Researcher: The target is a UBP-type domain-containing protein from Streptomyces, possibly just one domain of it. The binder is an antibody Fv.

Target: MTSPHGIDPAVPPSGTGCVECDAGGGWWFHLRRCAQCGHIGCCDDSPGKHATAHARDSGHPVIRSFEPGEAWFYDYETSEGYASGPPLAPPESHPVDQPTPGPAGRVPADWADRLG

Starting heavy and light chains: VH: DVQLQESGPSLVKPSQTLSLTCSVTGDSITDNSWSWIRKFPGNRLEYMGYVSPSGMIFYNPSLKSRISITRDTSKNQYYLDLNSVTTEDTATYYCANGHGKYWGQGTLVTVSA VL: DIVLTQSPATLSVTPGNSVSLSCRASQSVRQFLHWYQQKSHESPRLLIKYASFRVSGIPSRFRGRGRGTRFRLSINSVETEDFGMYFCQQVLTPHQTFGGGTKLEIK

The predicted pose of the binder on its target:
């Protein structure tokens, strides 16, 4: 059994929300999963950009989308995206009924204007 | 206010590289996502790819072997290189921010021998 | 790829009447669909983002609705400035895709 560089398929995600946003009271647009340690962080369109910060700080180079219906990976070291990759430990996404942007109660009413 | 402007050649020969520049004013290149979109004759739009605020890049899989999107934060510009063009790459090329609110005026690039 | 099918391809209307344009996705895109207007020799103009959020400065006669695979753009009391092409775009996935467009023209 071979684990590609930066991917550990057995590691489950940390949860269904961005770790740093949940700790600090922030909100996210889309979620990304560190393919190595399972950290869930918010995407580059989110105020916190925590998935990129995690990759930089941890040195873990690979993320997978955590959005329902998406299977793409991105490698920060090579700057290459992949349409798919090895299956990772479930769940493969946040729940389909979880709000996006999220979480409920922290998303500003004018969020669509803020993504601009 | 944010403004985008494409620049580059209007005519490119087959097998050459199409190179375009998008100049951005009114926003820092690191504060938004930036994309390239092209419109073929017959009104078909194709999303070519983007670069995120942190420098993450996505390419349309159909172009992945030929496309490069880069940016120069000191010039507040981002670039499209499309290698090995054919007449089927003839299109109007647009730069736009990633959320689609701001677009350049578009530049027609014709690929012809 | 997520395919967006717009219908009708051409819609002829007398100014003052109302119209509804359809966009259908090959799989769910949840609310992550945008609508654009493009007039001849102009760049696309964003009208509606995320299915239903009208962009600032867009007249209230433009309304978007839908979720999942079926989306509509309504224009109440069409004005002469509204004629042109209309495109939907899915923004759920990084491989974003556009519909083939609906031409709105004077009857």
């Amino acid at each position: 059994m071979t684990s590609p560089h930066g991917i550990d398929p057995a590691v489950p995600p940390s949860g269904t929300g961005c770790v740093e946003c949940d700790a600090g009271g922030g909100w996210w647009f889309h979620l990304r999963r560190c393919a190595q340690c399972g950290h869930i962080g918010c995407c580059d369109d989110s105020p916190g950009k925590h998935a990129t910060a995690h990759a930089r700080d941890s040195g873990h180079p690979v993320i997978r989308s955590f959005e329902p219906g998406e299977a793409w990976f991105y490698d920060y070291e090579t700057s290459e995206g992949y349409a798919s990759g090895p299956p990772l430990a479930p769940p493969e996404s946040h729940p389909v009924d979880q709000p996006t942007p999220g979480p409920a109660g922290r998303v500003p009413a004018d969020w669509a204007d803020r993504l601009g | 206010d944010v403004q985008l402007q494409e620049s580059g050649p209007s005519l490119v020969k087959p097998s050459q590289t199409l190179s375009l520049t998008c100049s951005v004013t009114g926003d820092s290149i690191t504060d938004n996502s930036w994309s390239w979109i092209r419109k073929f004759p017959g009104n078909r739009l194709e999303y070519m790819g983007y670069v995120s605020p942190s420098g993450m890049i996505f390419y349309n899989p159909s172009l992945k072997s030929r496309i490069s999107i880069t940016r120069d934060t000191s010039k507040n510009q981002y670039y499209l290189d499309l290698n090995s063009v054919t007449t089927e790459d003839t299109a109007t090329y647009y730069c736009a921010n990633g959320h689609g609110k701001y677009w350049g005026q578009g530049t027609l690039v014709t690929v012809s021998a | 790829d997520i395919v967006l099918t717009q219908s009708p391809a051409t819609l002829s209307v007398t100014p003052g009447n109302s119209v509804s344009l359809s966009c259908r996705a090959s799989q769910s895109v949840r609310q992550f669909l945008h609508w654009y207007q493009q007039k001849s020799h102009e760049s696309p103009r964003l009208l509606i983002k995320y299915a239903s959020f009208r962009v600032s400065g867009i007249p209230s006669r433009f309304r978007g609705r839908g979720r999942g695979t079926r989306f509509r753009l309504s224009i109440n009391s069409v004005e002469t400035e509204d004629f042109g092409m209309y495109f939907c775009q899915q923004v759920l996935t990084p491989h974003q895709t556009f519909g083939g467009g609906t031409k709105l023209e004077i009857k």

What is the site like?

Modeller: Mostly loops, with some helix and strand, mixing acidic and aromatic side chains. All structures and effects on binding here are computed, not measured. Numbering is sequential along each chain, and residues not marked heavy or light are the target's. Each design builds on the best design so far, and only improvements are kept.

Researcher: How do heavy S52R and G55D affect the favourability of binding?

Modeller: It is predicted to fall sharply, with no reliable pose. Heavy S52, in CDR-H2, had hydrogen-bonded to D44, while heavy G55 grazed Y74. Either larger side chain might crowd the loop.

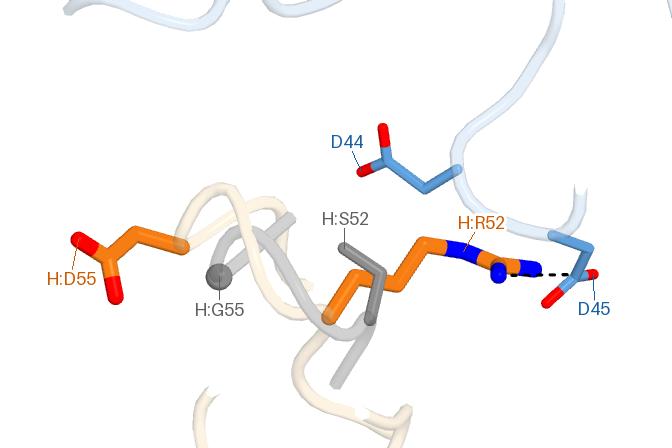
Heavy S52R and G55D by target D44 and D45, with old side chains gray, new ones orange and target residues blue. Only one of the repeated predictions is pictured each time, with dashes for its possible hydrogen bonds; the discussion ignores those that don't recur across predictions.

Researcher: With light Q31M and H95F, would the complex be more or less stable?

Modeller: Much more stable, as modelled, so both are kept. In CDR-L1, light M31 trades a hydrogen bond to T100's backbone for packing on W111. In CDR-L3, light H95 had no lasting contact, but phenylalanine meets W72, Y82 and A83. Either or both may help by covering aromatic surface.

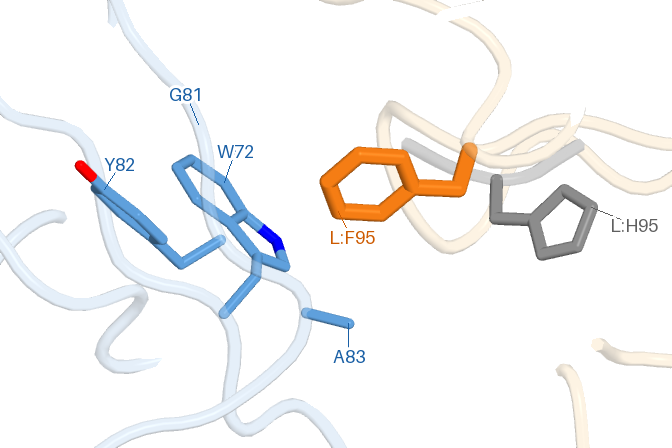
Light H95F with target W72, Y82 and A83.

Researcher: What consequence do heavy N97F with light Y50H and L92V have?

Modeller: Predicted binding weakens. Heavy F97, in CDR-H3, touches G116 but loses asparagine's hydrogen bond to it. Light H50, in CDR-L2, keeps F29 and W111 but releases A112 and L115. Light V92 only brushes E70, which leucine lay against. The causes can't be separated.

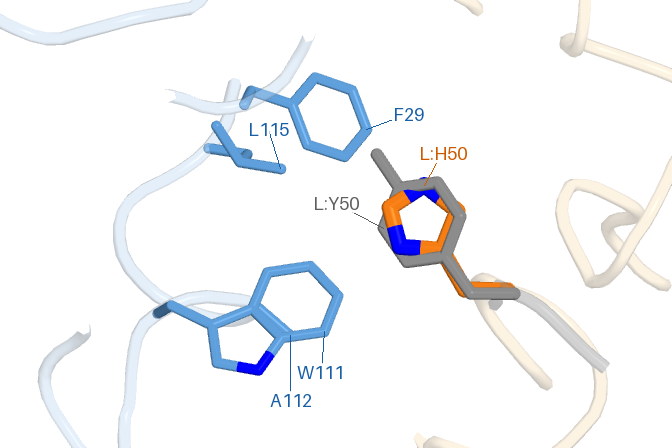
Light Y50H with target F29, W111, A112 and L115.

Researcher: Does light L92N compromise binding?

Modeller: No, it's a predicted improvement and is carried forward. Asparagine only skims H30 and E70, and some packing elsewhere disappears, so the contacts don't explain the gain. Perhaps a polar side chain is more comfortable beside acidic E70.

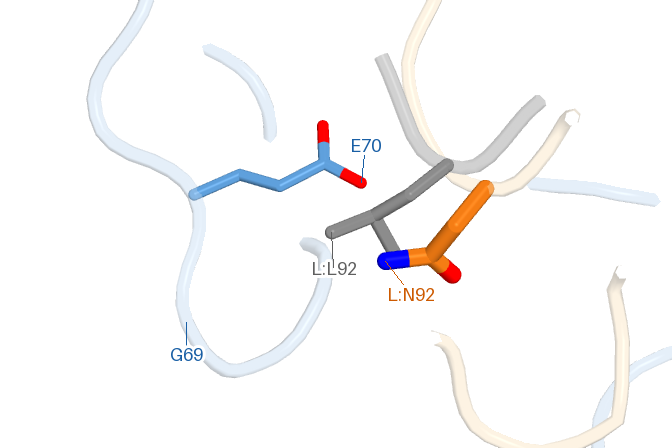
Light L92N beside target G69 and E70.

Researcher: What happens to favourability with heavy S33N and light F32I?

Modeller: The computed favourability drops steeply. Heavy N33, in CDR-H1, hydrogen-bonds to D45, which serine hardly reached. Light I32 keeps F29 but exchanges T100 for H30. Losing the flat ring may outweigh the new bond, though neither mutation is isolated.

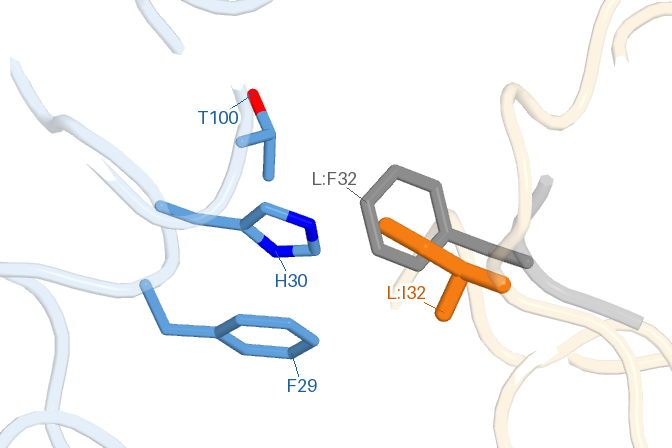
Light F32I with target F29, H30 and T100.

Researcher: Would heavy S54G with light K49Y and F53Y make the complex more or less stable?

Modeller: Less stable, by prediction. Heavy G54 keeps its backbone bond to D44 but has no hydroxyl to offer it. Light Y49, in the framework, bonds to D113 instead of the A112 and L115 backbone. Light Y53 keeps W111 but loses A112.

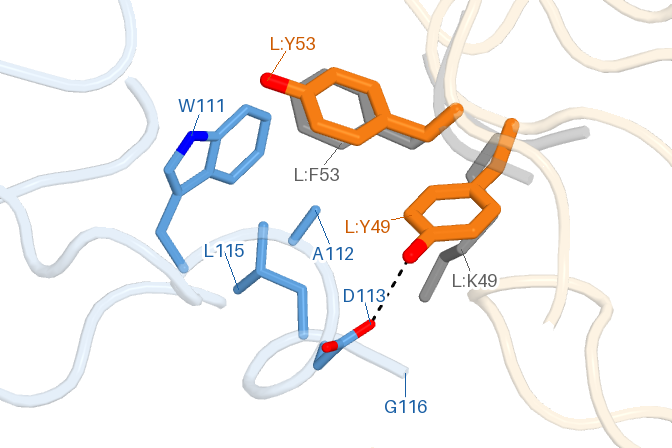
Light K49Y and F53Y with target W111, A112, D113 and L115.

Researcher: What do heavy I57M with light T93Y and P94Y do to binding?

Modeller: It is expected to weaken. Heavy position 57 loses its backbone hydrogen bond to Y74. The light tyrosines just inherit the contacts with E70 and W72, while light F95 leaves W72, possibly crowded out.

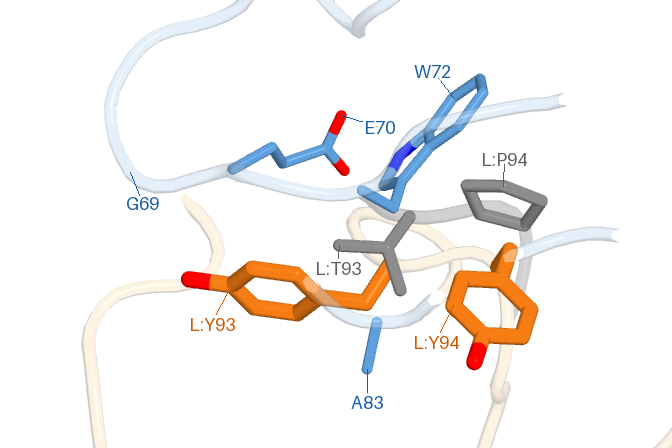
Light P94Y and T93Y by target E70 and W72.

Researcher: Do heavy Y102N with light Y50R and N92Y compromise binding?

Modeller: Yes, severely, in the prediction, and no dependable pose emerges. Heavy Y102 and light N92 were peripheral, whereas light Y50 lay against F29, W111, A112 and L115, making its replacement the main suspect.

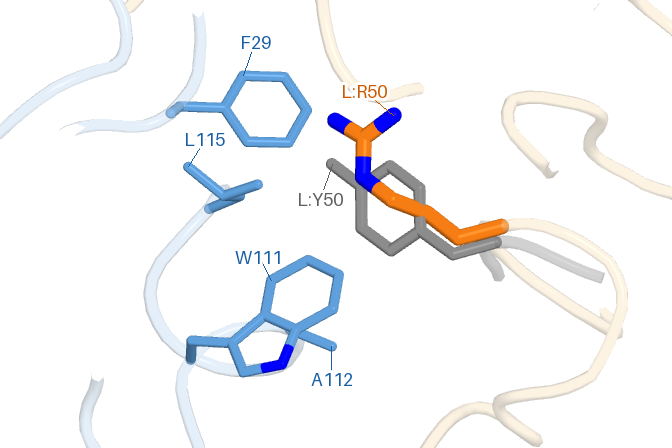
Light Y50R with target F29, W111, A112 and L115.

Researcher: How is favourability affected by light R30Y and N92L?

Modeller: Predicted favourability goes far down. Light Y30 rests on P68 but cannot replace arginine's salt bridge to E67. Light L92 returns to E70, undoing the earlier gain. Both probably contribute.

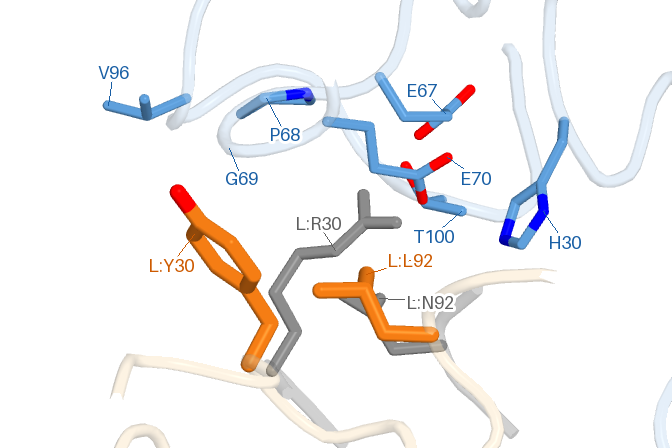
Light R30Y and N92L by target E67, P68 and E70.

Researcher: If heavy F58T and N97D went in, how stable would the complex be?

Modeller: Far less stable, as computed. Heavy F58 packed against W72 and Y74, and heavy N97 bonded to G116's backbone. Neither replacement holds a contact. Threonine is probably too short, and aspartate lacks asparagine's hydrogen-bond donor.

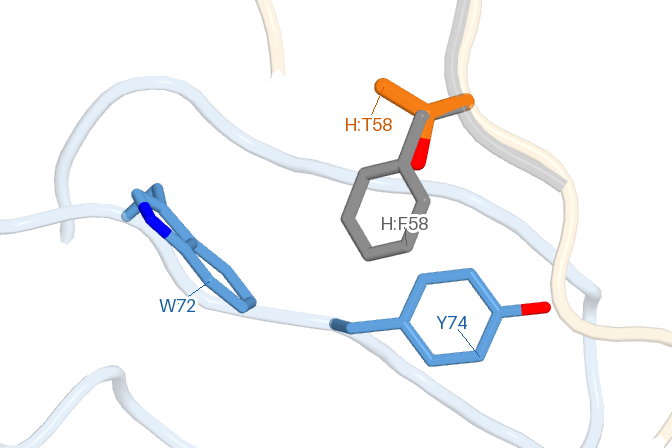
Heavy F58T with target W72 and Y74.

Researcher: What follows for binding from light T93V and P94L?

Modeller: Modelled binding becomes much weaker. Both keep their partners, E70 and W72, and light L94 adds a backbone bond to E70. But light F95 loses W72 and heavy I57 loses its Y74 bond. Proline may hold CDR-L3 in shape, which would also fit the tyrosine result.

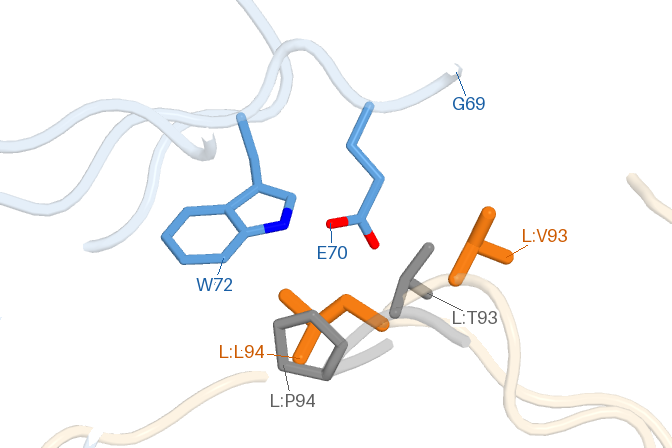
Light P94L and T93V by target E70 and W72.

Researcher: Does light Y50R alone compromise binding?

Modeller: Yes, the predicted loss is large, again without a trustworthy pose, so this mutation could account for the earlier collapse. A charged side chain probably suits the nonpolar patch of F29, W111, A112 and L115 poorly.

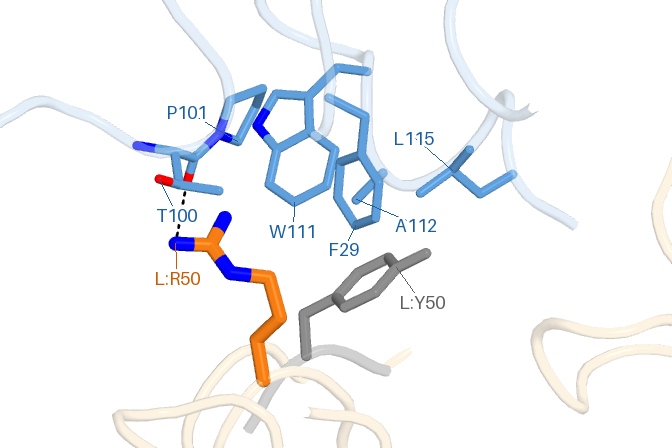
Light Y50R among target F29, W111, A112 and L115.

Researcher: And how does light Y50L affect favourability?

Modeller: It is predicted to go down, though less than with arginine. Leucine keeps W111, A112 and L115, but both it and light F32 lose F29. Being nonpolar seems insufficient without tyrosine's broad ring.

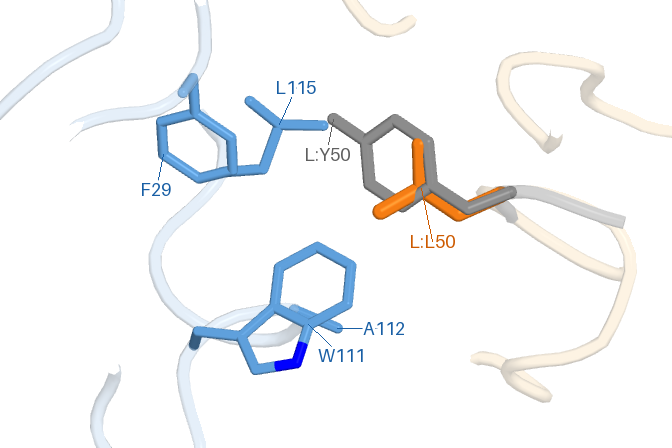
Light Y50L with target F29, W111, A112 and L115.

Researcher: Would heavy S52D leave the complex more or less stable?

Modeller: Much less stable, in the model. Serine's hydrogen bond gives way to a negative charge beside negative D44. Repulsion probably shifts CDR-H2, since heavy P53 leaves K49, and heavy S54 and I57 lose their backbone bonds to D44 and Y74.

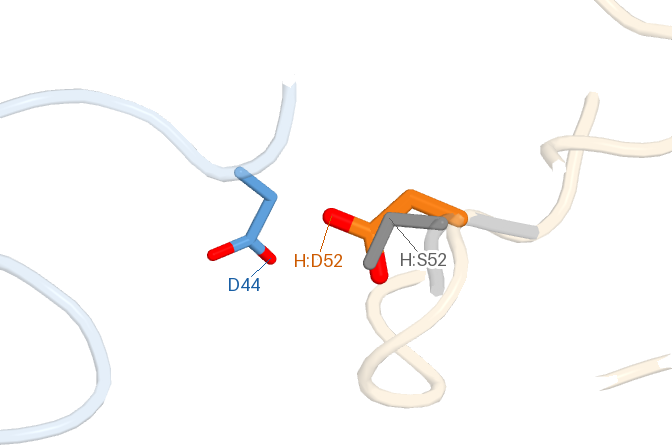
Heavy S52D next to target D44.

Researcher: What consequence do heavy S52R, P53Q and H99I have?

Modeller: Expected binding is far weaker. Heavy R52 forms a salt bridge with D45 in place of the D44 bond, heavy Q53 loses K49, and heavy I99 keeps G116 but not D45 or L115. The backbone bonds to D44 and Y74 go too. With both charges faring badly at heavy 52, small and neutral seems preferable, although arginine never appears alone.

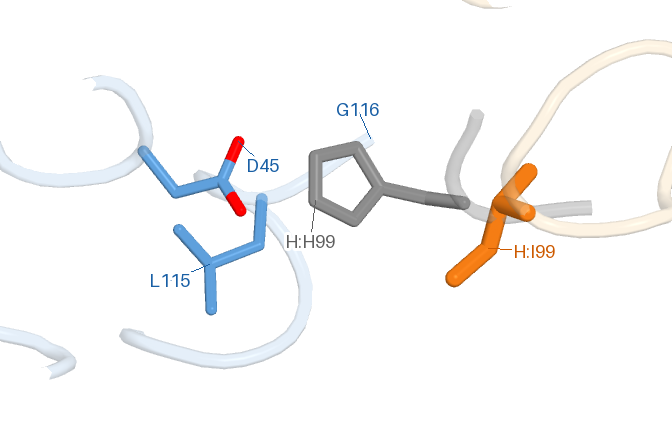
Heavy H99I with target D45, L115 and G116.

Researcher: Does heavy F58L compromise binding?

Modeller: Yes, predicted binding declines. Leucine reaches W72 but not Y74, while heavy M56 loses Y76 and heavy I57 its Y74 bond. As threonine also suggests, spanning W72 and Y74 seems to take a ring.

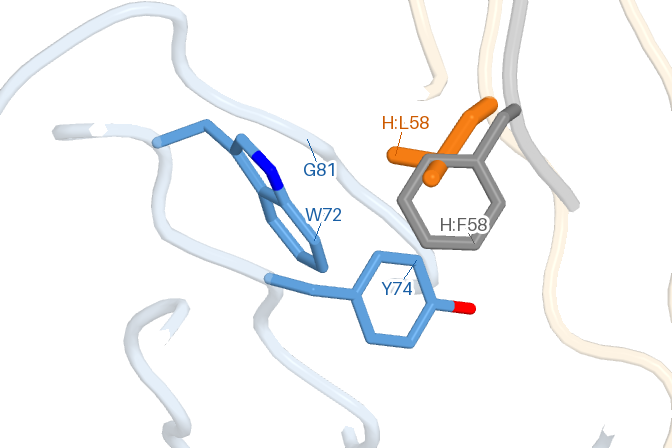
Heavy F58L with target W72 and Y74.

Researcher: How does favourability respond to heavy I57L with light M31Y and F53M?

Modeller: It is predicted to rise, and all three are kept. Heavy L57 preserves the Y74 bond. Light Y31 packs on W111 like methionine and bonds to T100's backbone like the original glutamine. Light M53 keeps W111 but loses A112, while light K49 gains A112 packing and a D113 salt bridge. Tyrosine's double role is a plausible cause, but it isn't isolated.

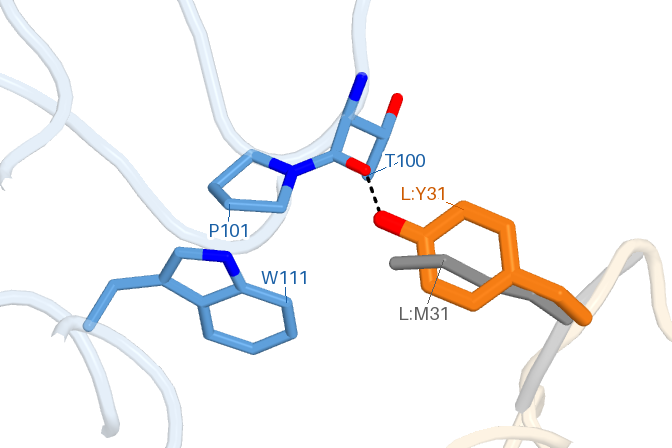
Light M31Y with target T100, P101 and W111.

Researcher: With heavy S54I plus light Y31N and T93R, is the complex more or less stable?

Modeller: Far less stable, by prediction. Heavy I54 touches D44 and T52 but loses serine's hydrogen bonding. Light N31 abandons T100 and W111. Light R93 swaps E70 packing for a bond to G69's backbone. Heavy L57 and light F95 also lose Y74 and W72, respectively.

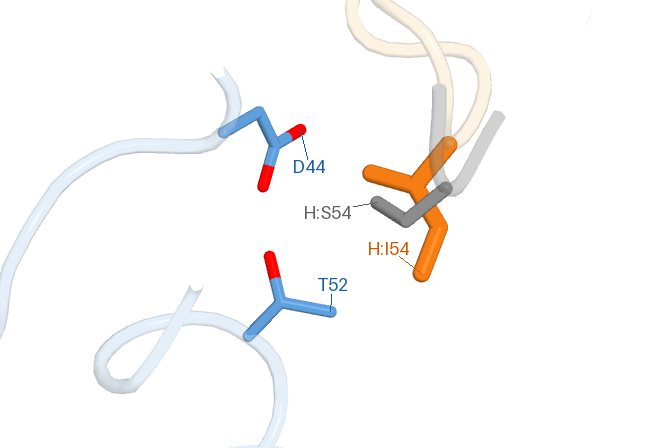
Heavy S54I with target D44 and T52.

Researcher: Which design is best overall?

Modeller: The one with heavy I57L and light Q31Y, F53M, L92N and H95F. It is predicted to bind far better than the start, with a confidently modelled interface.

Final sequences: VH: DVQLQESGPSLVKPSQTLSLTCSVTGDSITDNSWSWIRKFPGNRLEYMGYVSPSGMLFYNPSLKSRISITRDTSKNQYYLDLNSVTTEDTATYYCANGHGKYWGQGTLVTVSA VL: DIVLTQSPATLSVTPGNSVSLSCRASQSVRYFLHWYQQKSHESPRLLIKYASMRVSGIPSRFRGRGRGTRFRLSINSVETEDFGMYFCQQVNTPFQTFGGGTKLEIK

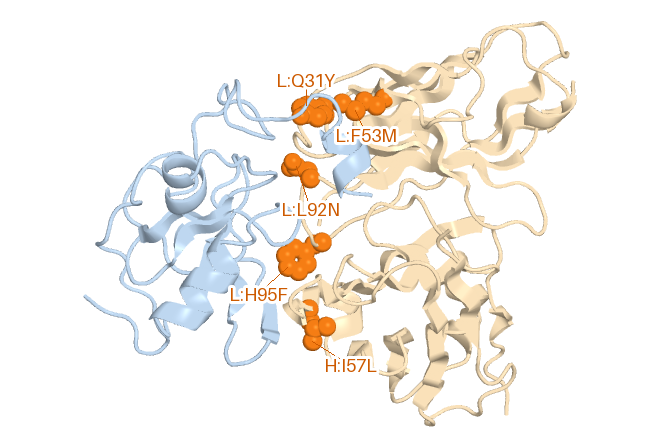
The final complex, target pale blue and binder pale orange, with side chains that differ from the start as orange spheres.

Researcher: So what does this target want?

Modeller: The predictions favour neutral hydrogen-bond donors at its acidic loop: heavy S52 and S54 for D44, and heavy S33 and H99 for D45. They favour rings on its nonpolar patches: light Y50, F32 and Y31 around F29 and W111, with heavy F58 and light F95 at W72. Light R30 and K49 supply positive charges for E67 and D113, and light 92 does better as asparagine than leucine.

The clearest things to avoid, from single mutations, are aspartate at heavy 52, arginine or leucine at light 50, and leucine at heavy 58. Combined mutations also suggest keeping light P94 and heavy position 57's backbone bond to Y74.